The starting design is a 121-residue nanobody directed at a protein kinase domain-containing protein from an unclassified Streptomyces.

Target sequence: MEYVAPERARGTTAPGGDLFSLGVTLYEAVEGVSPFRRDTATETLTAVLFDPPPAMRRAGRLGSLILRLLEKNPEKRPTVTEALSELADQDRTIRRTVRVSASAAAPPDAVRRPEKRS

Starting nanobody: QVQLVESGGGLVQAGGSLRLSCAASGFTSDNYIMWWYRQAPGKEREWVAAIEARNGRTWYADSVKGRFTISRDNAKNTVYLQMNSLKPEDTAVYYCNVMIILDYYNYDDYWGQGTQVTVSA

Modelled complex:
Amino acid sequence: MEYVAPERARGTTAPGGDLFSLGVTLYEAVEGVSPFRRDTATETLTAVLFDPPPAMRRAGRLGSLILRLLEKNPEKRPTVTEALSELADQDRTIRRTVRVSASAAAPPDAVRRPEKRS
Amino acid sequence: QVQLVESGGGLVQAGGSLRLSCAASGFTSDNYIMWWYRQAPGKEREWVAAIEARNGRTWYADSVKGRFTISRDNAKNTVYLQMNSLKPEDTAVYYCNVMIILDYYNYDDYWGQGTQVTVSA
């Protein structure tokens, strides 16, 4: 239940519901705790529906993406393309700082994922 | 059998007030959330207010915060929506819904038939 998008819990299917589920997975992987799990099923559901995710402590720059994936309104979530672009920007930054001799091989402004997301 | 019966809809001028009622019967659990939804012509159904029965917590959509109040009368098993400062964009059929939580994976939900609210300019 804690991975189900709020709109799906209300019986509505919207584009990007899987992105909410990804956001919960990433949040838990980074912070070590579920953003929405509570002591009871009812409290877990109301947390999914209505509670903002807690502020992230361990996420660095990835935190803003994860919190946007967890937007209650699916129209405010990034699209798949926007999420991949943000991940590629983080990966491109990491690769640029490490790659002196391989700079010609790096794709320009590529959609690349950082190694440490999750 | 679970039954939800809405009442209190009608025609009102902008700035006015209405109180909707939802009489619920046919279940005994206190692990439920009561909802008010609305659907304007040509638009998708949207939630406006919710109340958790056991602890009385309430929630509101941004479009109605400060104007609408959901409340519950445990003795009559009735949920109300007090609607103040009504606007023409509040015109819709208003539906009561109960979401009965069974466990972490399952809930049942039931809908009333709806009551029309019309707000004239």

Nothing here has been made or tested: structures and binding outcomes alike are computed. Numbering runs sequentially along each chain, without an antibody scheme.

The nanobody sits mainly on the target helix spanning Ala41 to Phe50. Binder Trp35, Trp47, Ala50 and Trp59 surround target Phe50, with Trp35 and Trp47 also meeting target Arg10. Binder Arg57 forms a salt bridge with target Asp51. From CDR3, Ile101 and Tyr104 cover the start of the helix, and Tyr107 hydrogen-bonds to the backbone of target Ala9. This is the first working design; all mutations are in the binder.

## Design 1

Q: Do arginine in place of Trp59 and threonine in place of Ile101 tend to improve or spoil binding?

A: They are predicted to spoil it. Arg59 gains a salt bridge to target Asp51 but leaves Thr46. Thr101 hydrogen-bonds to target Thr42 but leaves Leu45. The polar gains seem not to repay the lost packing.

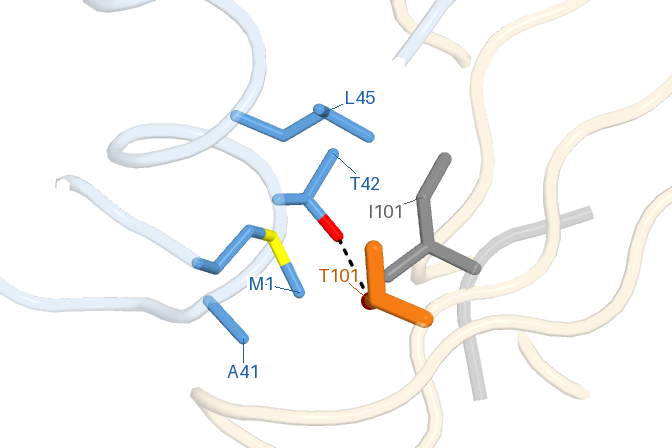
Threonine in place of Ile101 near target Met1, Ala41, Thr42 and Leu45, with the old side chain gray, the new orange and target residues blue. These views use one predicted model apiece and draw its polar contacts as dashes; the description keeps to bonds found in a majority of the models.

## Design 2

Q: Would a variant with tyrosine in place of Trp59 bind better or worse than the working design?

A: Worse; predicted binding drops. Tyrosine still meets target Thr46 and Phe50, while binder Ile101 loses target Ala41 and Leu45. The larger tryptophan ring may seat the nanobody better.

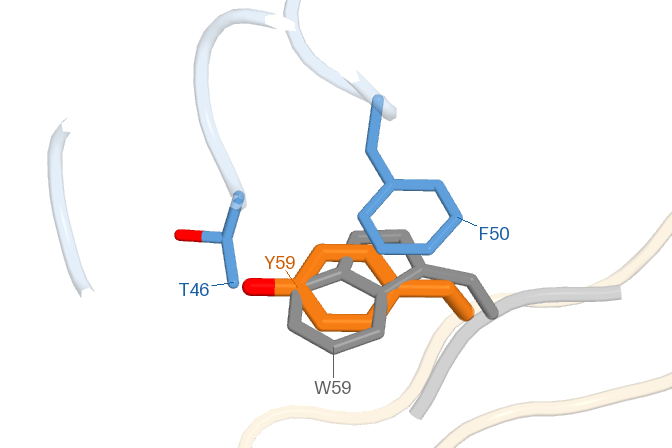
Tyrosine in place of Trp59, with target Thr46 and Phe50.

## Design 3

Q: Are aspartate in place of Asn31 and phenylalanine in place of Tyr104 positive, negative or null for affinity?

A: Positive, by prediction. Position 31 still only grazes target Thr42. Phe104 keeps the ring contacts with target Arg37, Thr40, Ala41 and Thr44, trading hydrogen bonds to the Arg38 and Asp39 backbone for a backbone bond to Met1. The hydroxyl appears dispensable, though neither mutation can be credited alone. Both enter the working design.

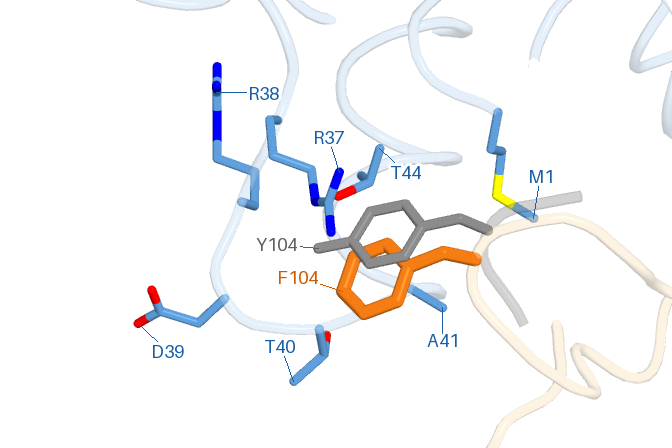
Phenylalanine in place of Tyr104 near target Met1, Arg37, Thr40, Ala41 and Thr44, with the old binder laid onto the new pose.

## Design 4

Q: Is proline in place of Asp108 tolerated without loss of affinity?

A: Yes, and predicted affinity even improves. Neither residue steadily contacts the target. Nearby, Phe104 and Tyr107 lose their hydrogen bonds to target backbone but now rest against target Met1, with Tyr107 also reaching Leu45. Proline restricts the backbone and may favor this CDR3 shape. It joins the working design.

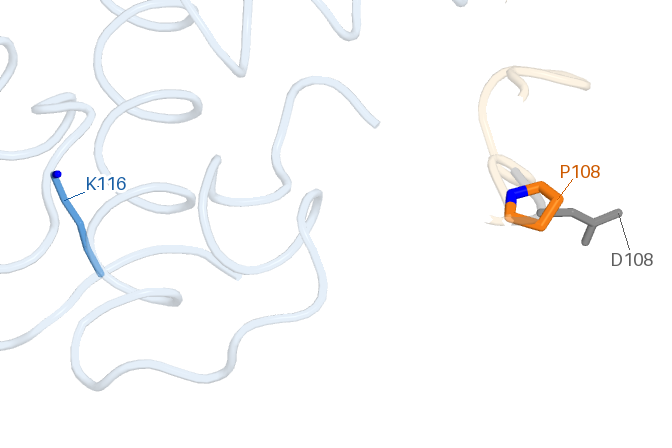
Proline in place of Asp108, with target Lys116.

## Design 5

Q: Is binding worse or better with asparagine in place of Met99 and tyrosine in place of Phe104?

A: Neither; the prediction is about the same. Asn99 and other binder residues gain polar contacts with target Arg10, and Tyr104 hydrogen-bonds to target Arg37 and the Arg38 backbone. Lost packing by Trp47 on target Arg10 and Tyr107 on target Leu45 may offset this. The working design stays.

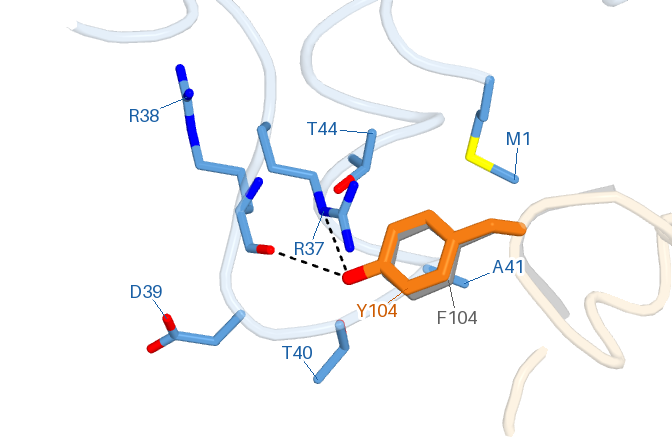
Tyrosine in place of Phe104, with target Met1, Arg37, Arg38, Thr40, Ala41 and Thr44.

## Design 6

Q: Does aspartate in place of Glu52 tend to improve or spoil binding?

A: It seems to do neither in the model. Glutamate lies against target Thr42, whereas the shorter aspartate only brushes Thr42 and Thr46. That packing probably contributes little, and Glu52 stays.

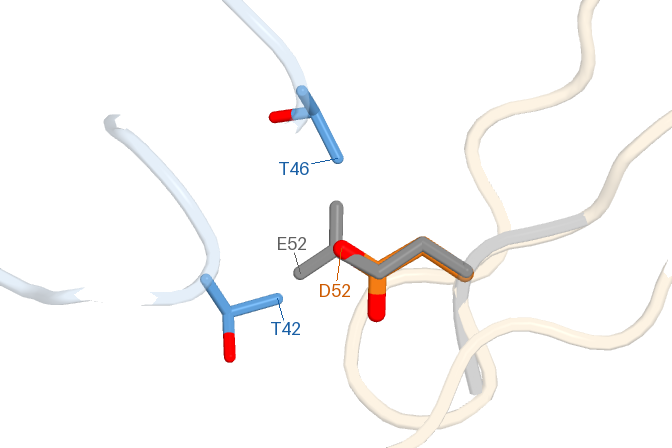
Aspartate in place of Glu52, with target Thr42 and Thr46.

## Design 7

Q: Before ordering asparagine in place of Ala50, should I expect better or worse binding?

A: Far worse; predicted binding drops sharply. Both residues touch target Phe50, so the contacts alone do not explain it. A larger, polar amide probably fits poorly in this aromatic cluster.

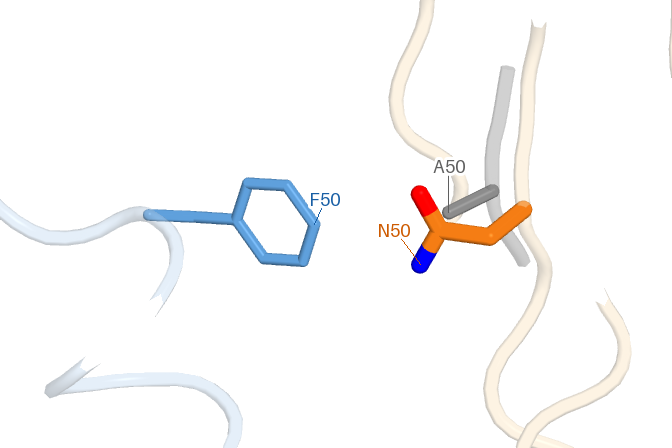
Asparagine in place of binder Ala50, with target Phe50.

## Design 8

Q: How do tryptophan in place of Ile33, lysine in place of Arg57 and tryptophan in place of Tyr107 rate for affinity?

A: Negative, most likely, by prediction. Trp33 adds target Leu49 and Phe50. Trp107 gains target Val4 and a hydrogen bond to the Ala9 backbone but leaves Leu45. Lys57 loses the salt bridge to target Asp51. The losses may outweigh the extra aromatic surface.

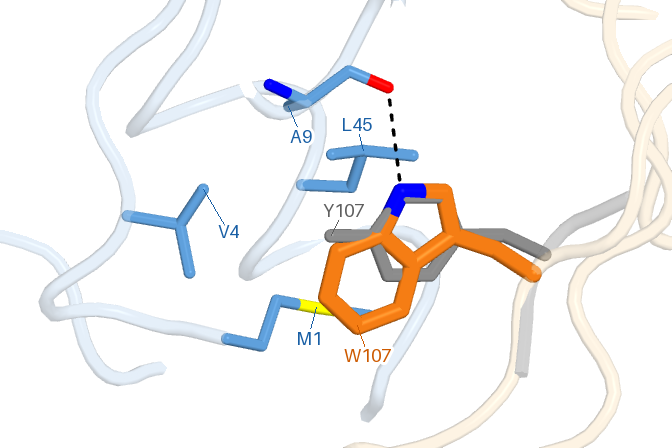
Tryptophan in place of Tyr107, with target Met1, Val4, Ala9 and Leu45.

## Design 9

Q: Is glutamate in place of Asp31 tolerated?

A: Yes, with predicted affinity about unchanged. The longer side chain turns a glancing contact with target Thr42 into a hydrogen bond, which may gain little over bonding to water. Asp31 stays.

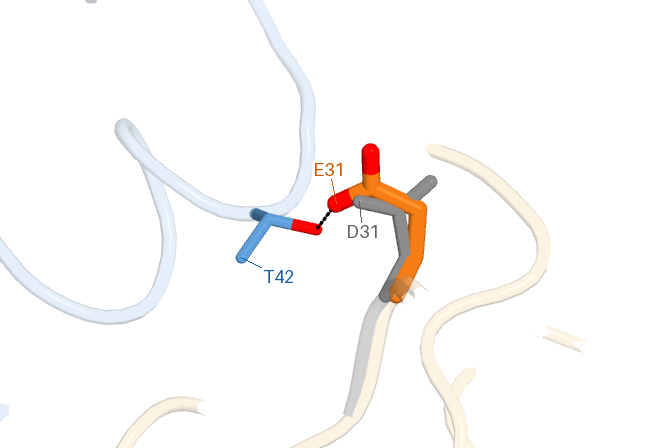
Glutamate in place of Asp31, with target Thr42.

## Design 10

Q: Is binding worse or better with aspartate in place of Glu52, tryptophan in place of Arg57 and histidine in place of Tyr107?

A: Far worse, as computed. The complex has no reliable pose, so new contacts cannot be read. Asp52 alone is neutral, which points toward the others: tryptophan cannot form a salt bridge with target Asp51, and histidine is a more polar partner for target Met1, Ala9 and Leu45.

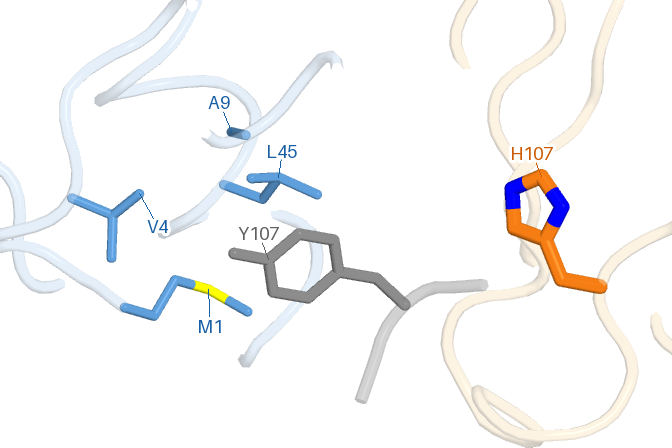
Histidine in place of Tyr107, laid onto the earlier design's pose, with target Met1, Val4, Ala9 and Leu45.

## Design 11

Q: Do lysine in place of Arg57 and serine in place of Ile101 tend to improve or spoil binding?

A: They are predicted to spoil it badly. Lys57 hardly reaches target Asp51, so positive charge alone does not preserve the bridge. Small, polar Ser101 leaves target Leu45 and only skims Ala41 and Thr42. Either loss could matter.

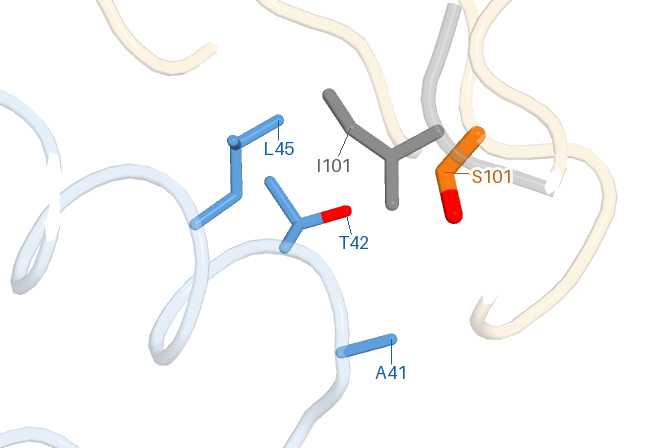
Serine in place of Ile101, with target Ala41, Thr42 and Leu45.

## Design 12

Q: Would a variant with asparagine in place of Asp31, alanine in place of Asp103 and methionine in place of Phe104 bind better or worse?

A: Worse, the model suggests. Asn31 hydrogen-bonds to target Thr42, and position 103 remains marginal. Met104 keeps target Met1 and Ala41 but loses Arg37, Thr40 and Thr44. A flexible chain may substitute poorly for a broad ring.

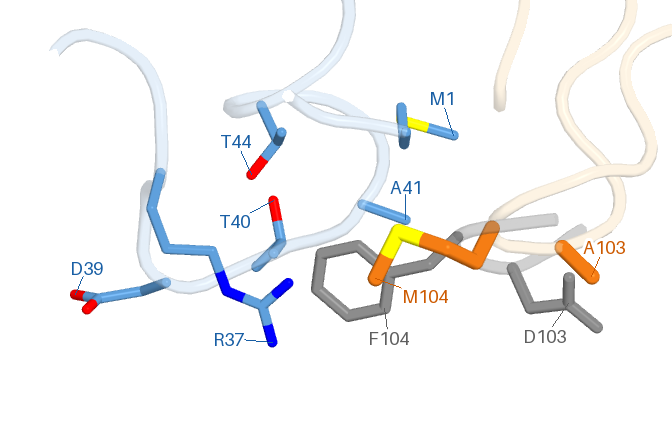
Methionine in place of Phe104 and alanine in place of Asp103, with target Met1, Arg37, Thr40, Ala41 and Thr44.

## Design 13

Q: Are methionine in place of Trp59, histidine in place of Ile101 and asparagine in place of Asp103 positive, negative or null?

A: Strongly negative for predicted affinity. Met59 still meets target Thr46 and Phe50, though without a ring. His101 keeps target Ala41 but loses Thr42 and Leu45, and Asn103 makes no lasting contact. Poorer nonpolar fit along the helix is a plausible cause.

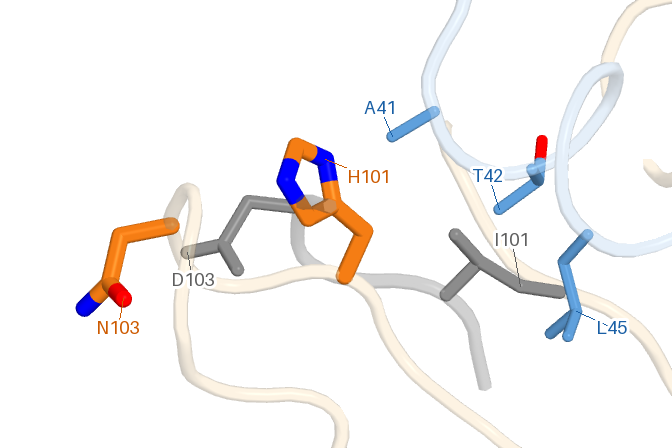
Histidine in place of Ile101 and asparagine in place of Asp103, with target Ala41, Thr42 and Leu45.

## Design 14

Q: Is alanine in place of Tyr32 tolerated without loss of affinity?

A: Yes, predicted affinity is about the same. Neither side chain holds a contact with the target, so the ring appears unnecessary. The working design is unchanged.

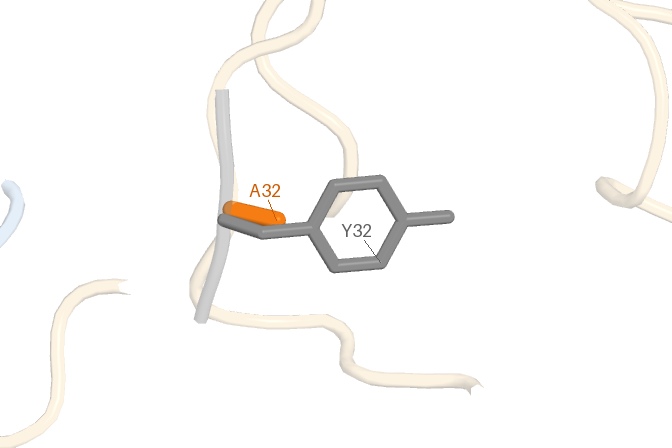
Alanine in place of Tyr32, with no target residue close enough to draw.

## Design 15

Q: Is binding worse or better with tyrosine in place of Trp35, serine in place of Met99 and valine in place of Tyr107?

A: Far worse, by prediction. Tyr35 keeps target Leu49 but loses Arg10 and Phe50, and Trp47 also leaves target Arg10. Position 99 remains peripheral, while Val107 scarcely reaches target Met1 and Leu45. The smaller side chains probably leave the interface underfilled.

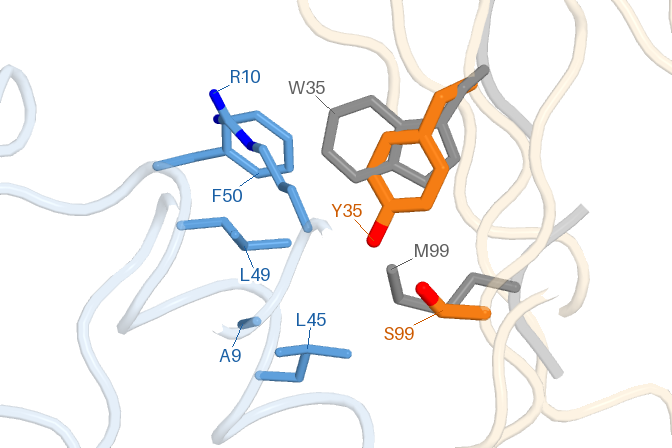
Tyrosine in place of Trp35 and serine in place of Met99, with target Ala9, Arg10, Leu45, Leu49 and Phe50.

## Design 16

Q: Do alanine in place of Tyr32, valine in place of Ile101 and phenylalanine in place of Tyr107 tend to improve or spoil binding?

A: They are predicted to improve it. Val101 keeps target Ala41 and Thr42 but leaves Leu45, which binder Ile33 picks up. Phe107 retains target Ala9 and Leu45 while losing Met1. Phe104 shifts from target Arg37, Thr40 and Ala41 to Tyr3, and Glu52 nears the like-charged target Glu43. Ala32 alone is neutral, so the gain may come from nonpolar repacking at 101, 107 or both. All three are kept.

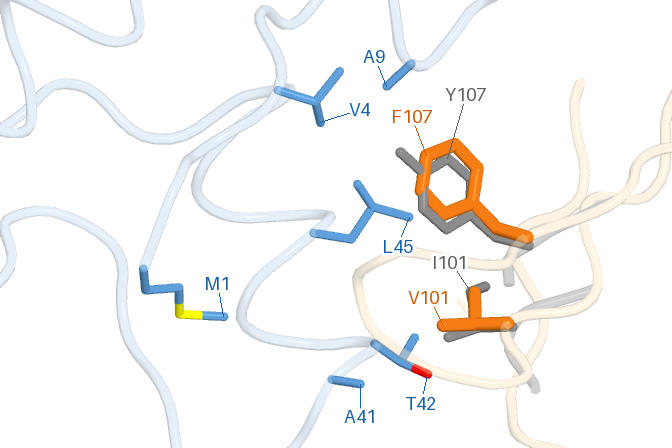
Phenylalanine in place of Tyr107 and valine in place of Ile101, with target Met1, Val4, Ala9, Ala41, Thr42 and Leu45.

## The resulting nanobody

Design 16 is the best overall, with a confidently modelled interface and far better predicted binding than the start. It carries Asp31, Ala32, Val101, Phe104, Phe107 and Pro108. In the final model, Phe104 lies against target Tyr3, Thr44, Leu45 and Val48, and binder Tyr105 meets target Met1 and the Glu2 backbone.

Final sequence: QVQLVESGGGLVQAGGSLRLSCAASGFTSDDAIMWWYRQAPGKEREWVAAIEARNGRTWYADSVKGRFTISRDNAKNTVYLQMNSLKPEDTAVYYCNVMIVLDFYNFPDYWGQGTQVTVSA

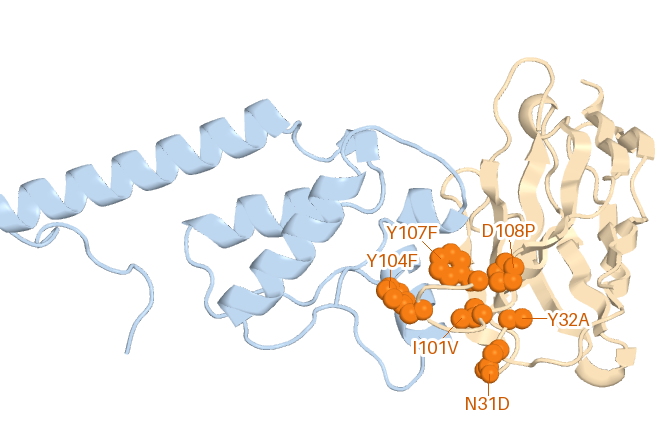
The final complex, with the target pale blue, the binder pale orange and side chains that differ from the start as orange spheres.

## What this target wants

The predictions favor close nonpolar packing along the target helix. Around target Phe50, they favor binder tryptophans at 35, 47 and 59, with a small alanine at 50. Single mutations support Trp59 and Ala50; Trp47 is never varied. Arginine at 57 holds the salt bridge to target Asp51 that lysine misses.

Near target Ala41, Thr42 and Leu45, they favor isoleucine at 33, valine or isoleucine at 101, and phenyl rings at 104 and 107, with proline at 108 perhaps shaping the loop. Apart from the proline, these preferences rest on combined mutations. Binder positions 31, 32 and 52 tolerate the changes tried singly.

The predictions argue against polar residues at 50 or 101, shrinking the interface tryptophans, removing the ring at 104 or 107, and giving up packing to gain hydrogen bonds.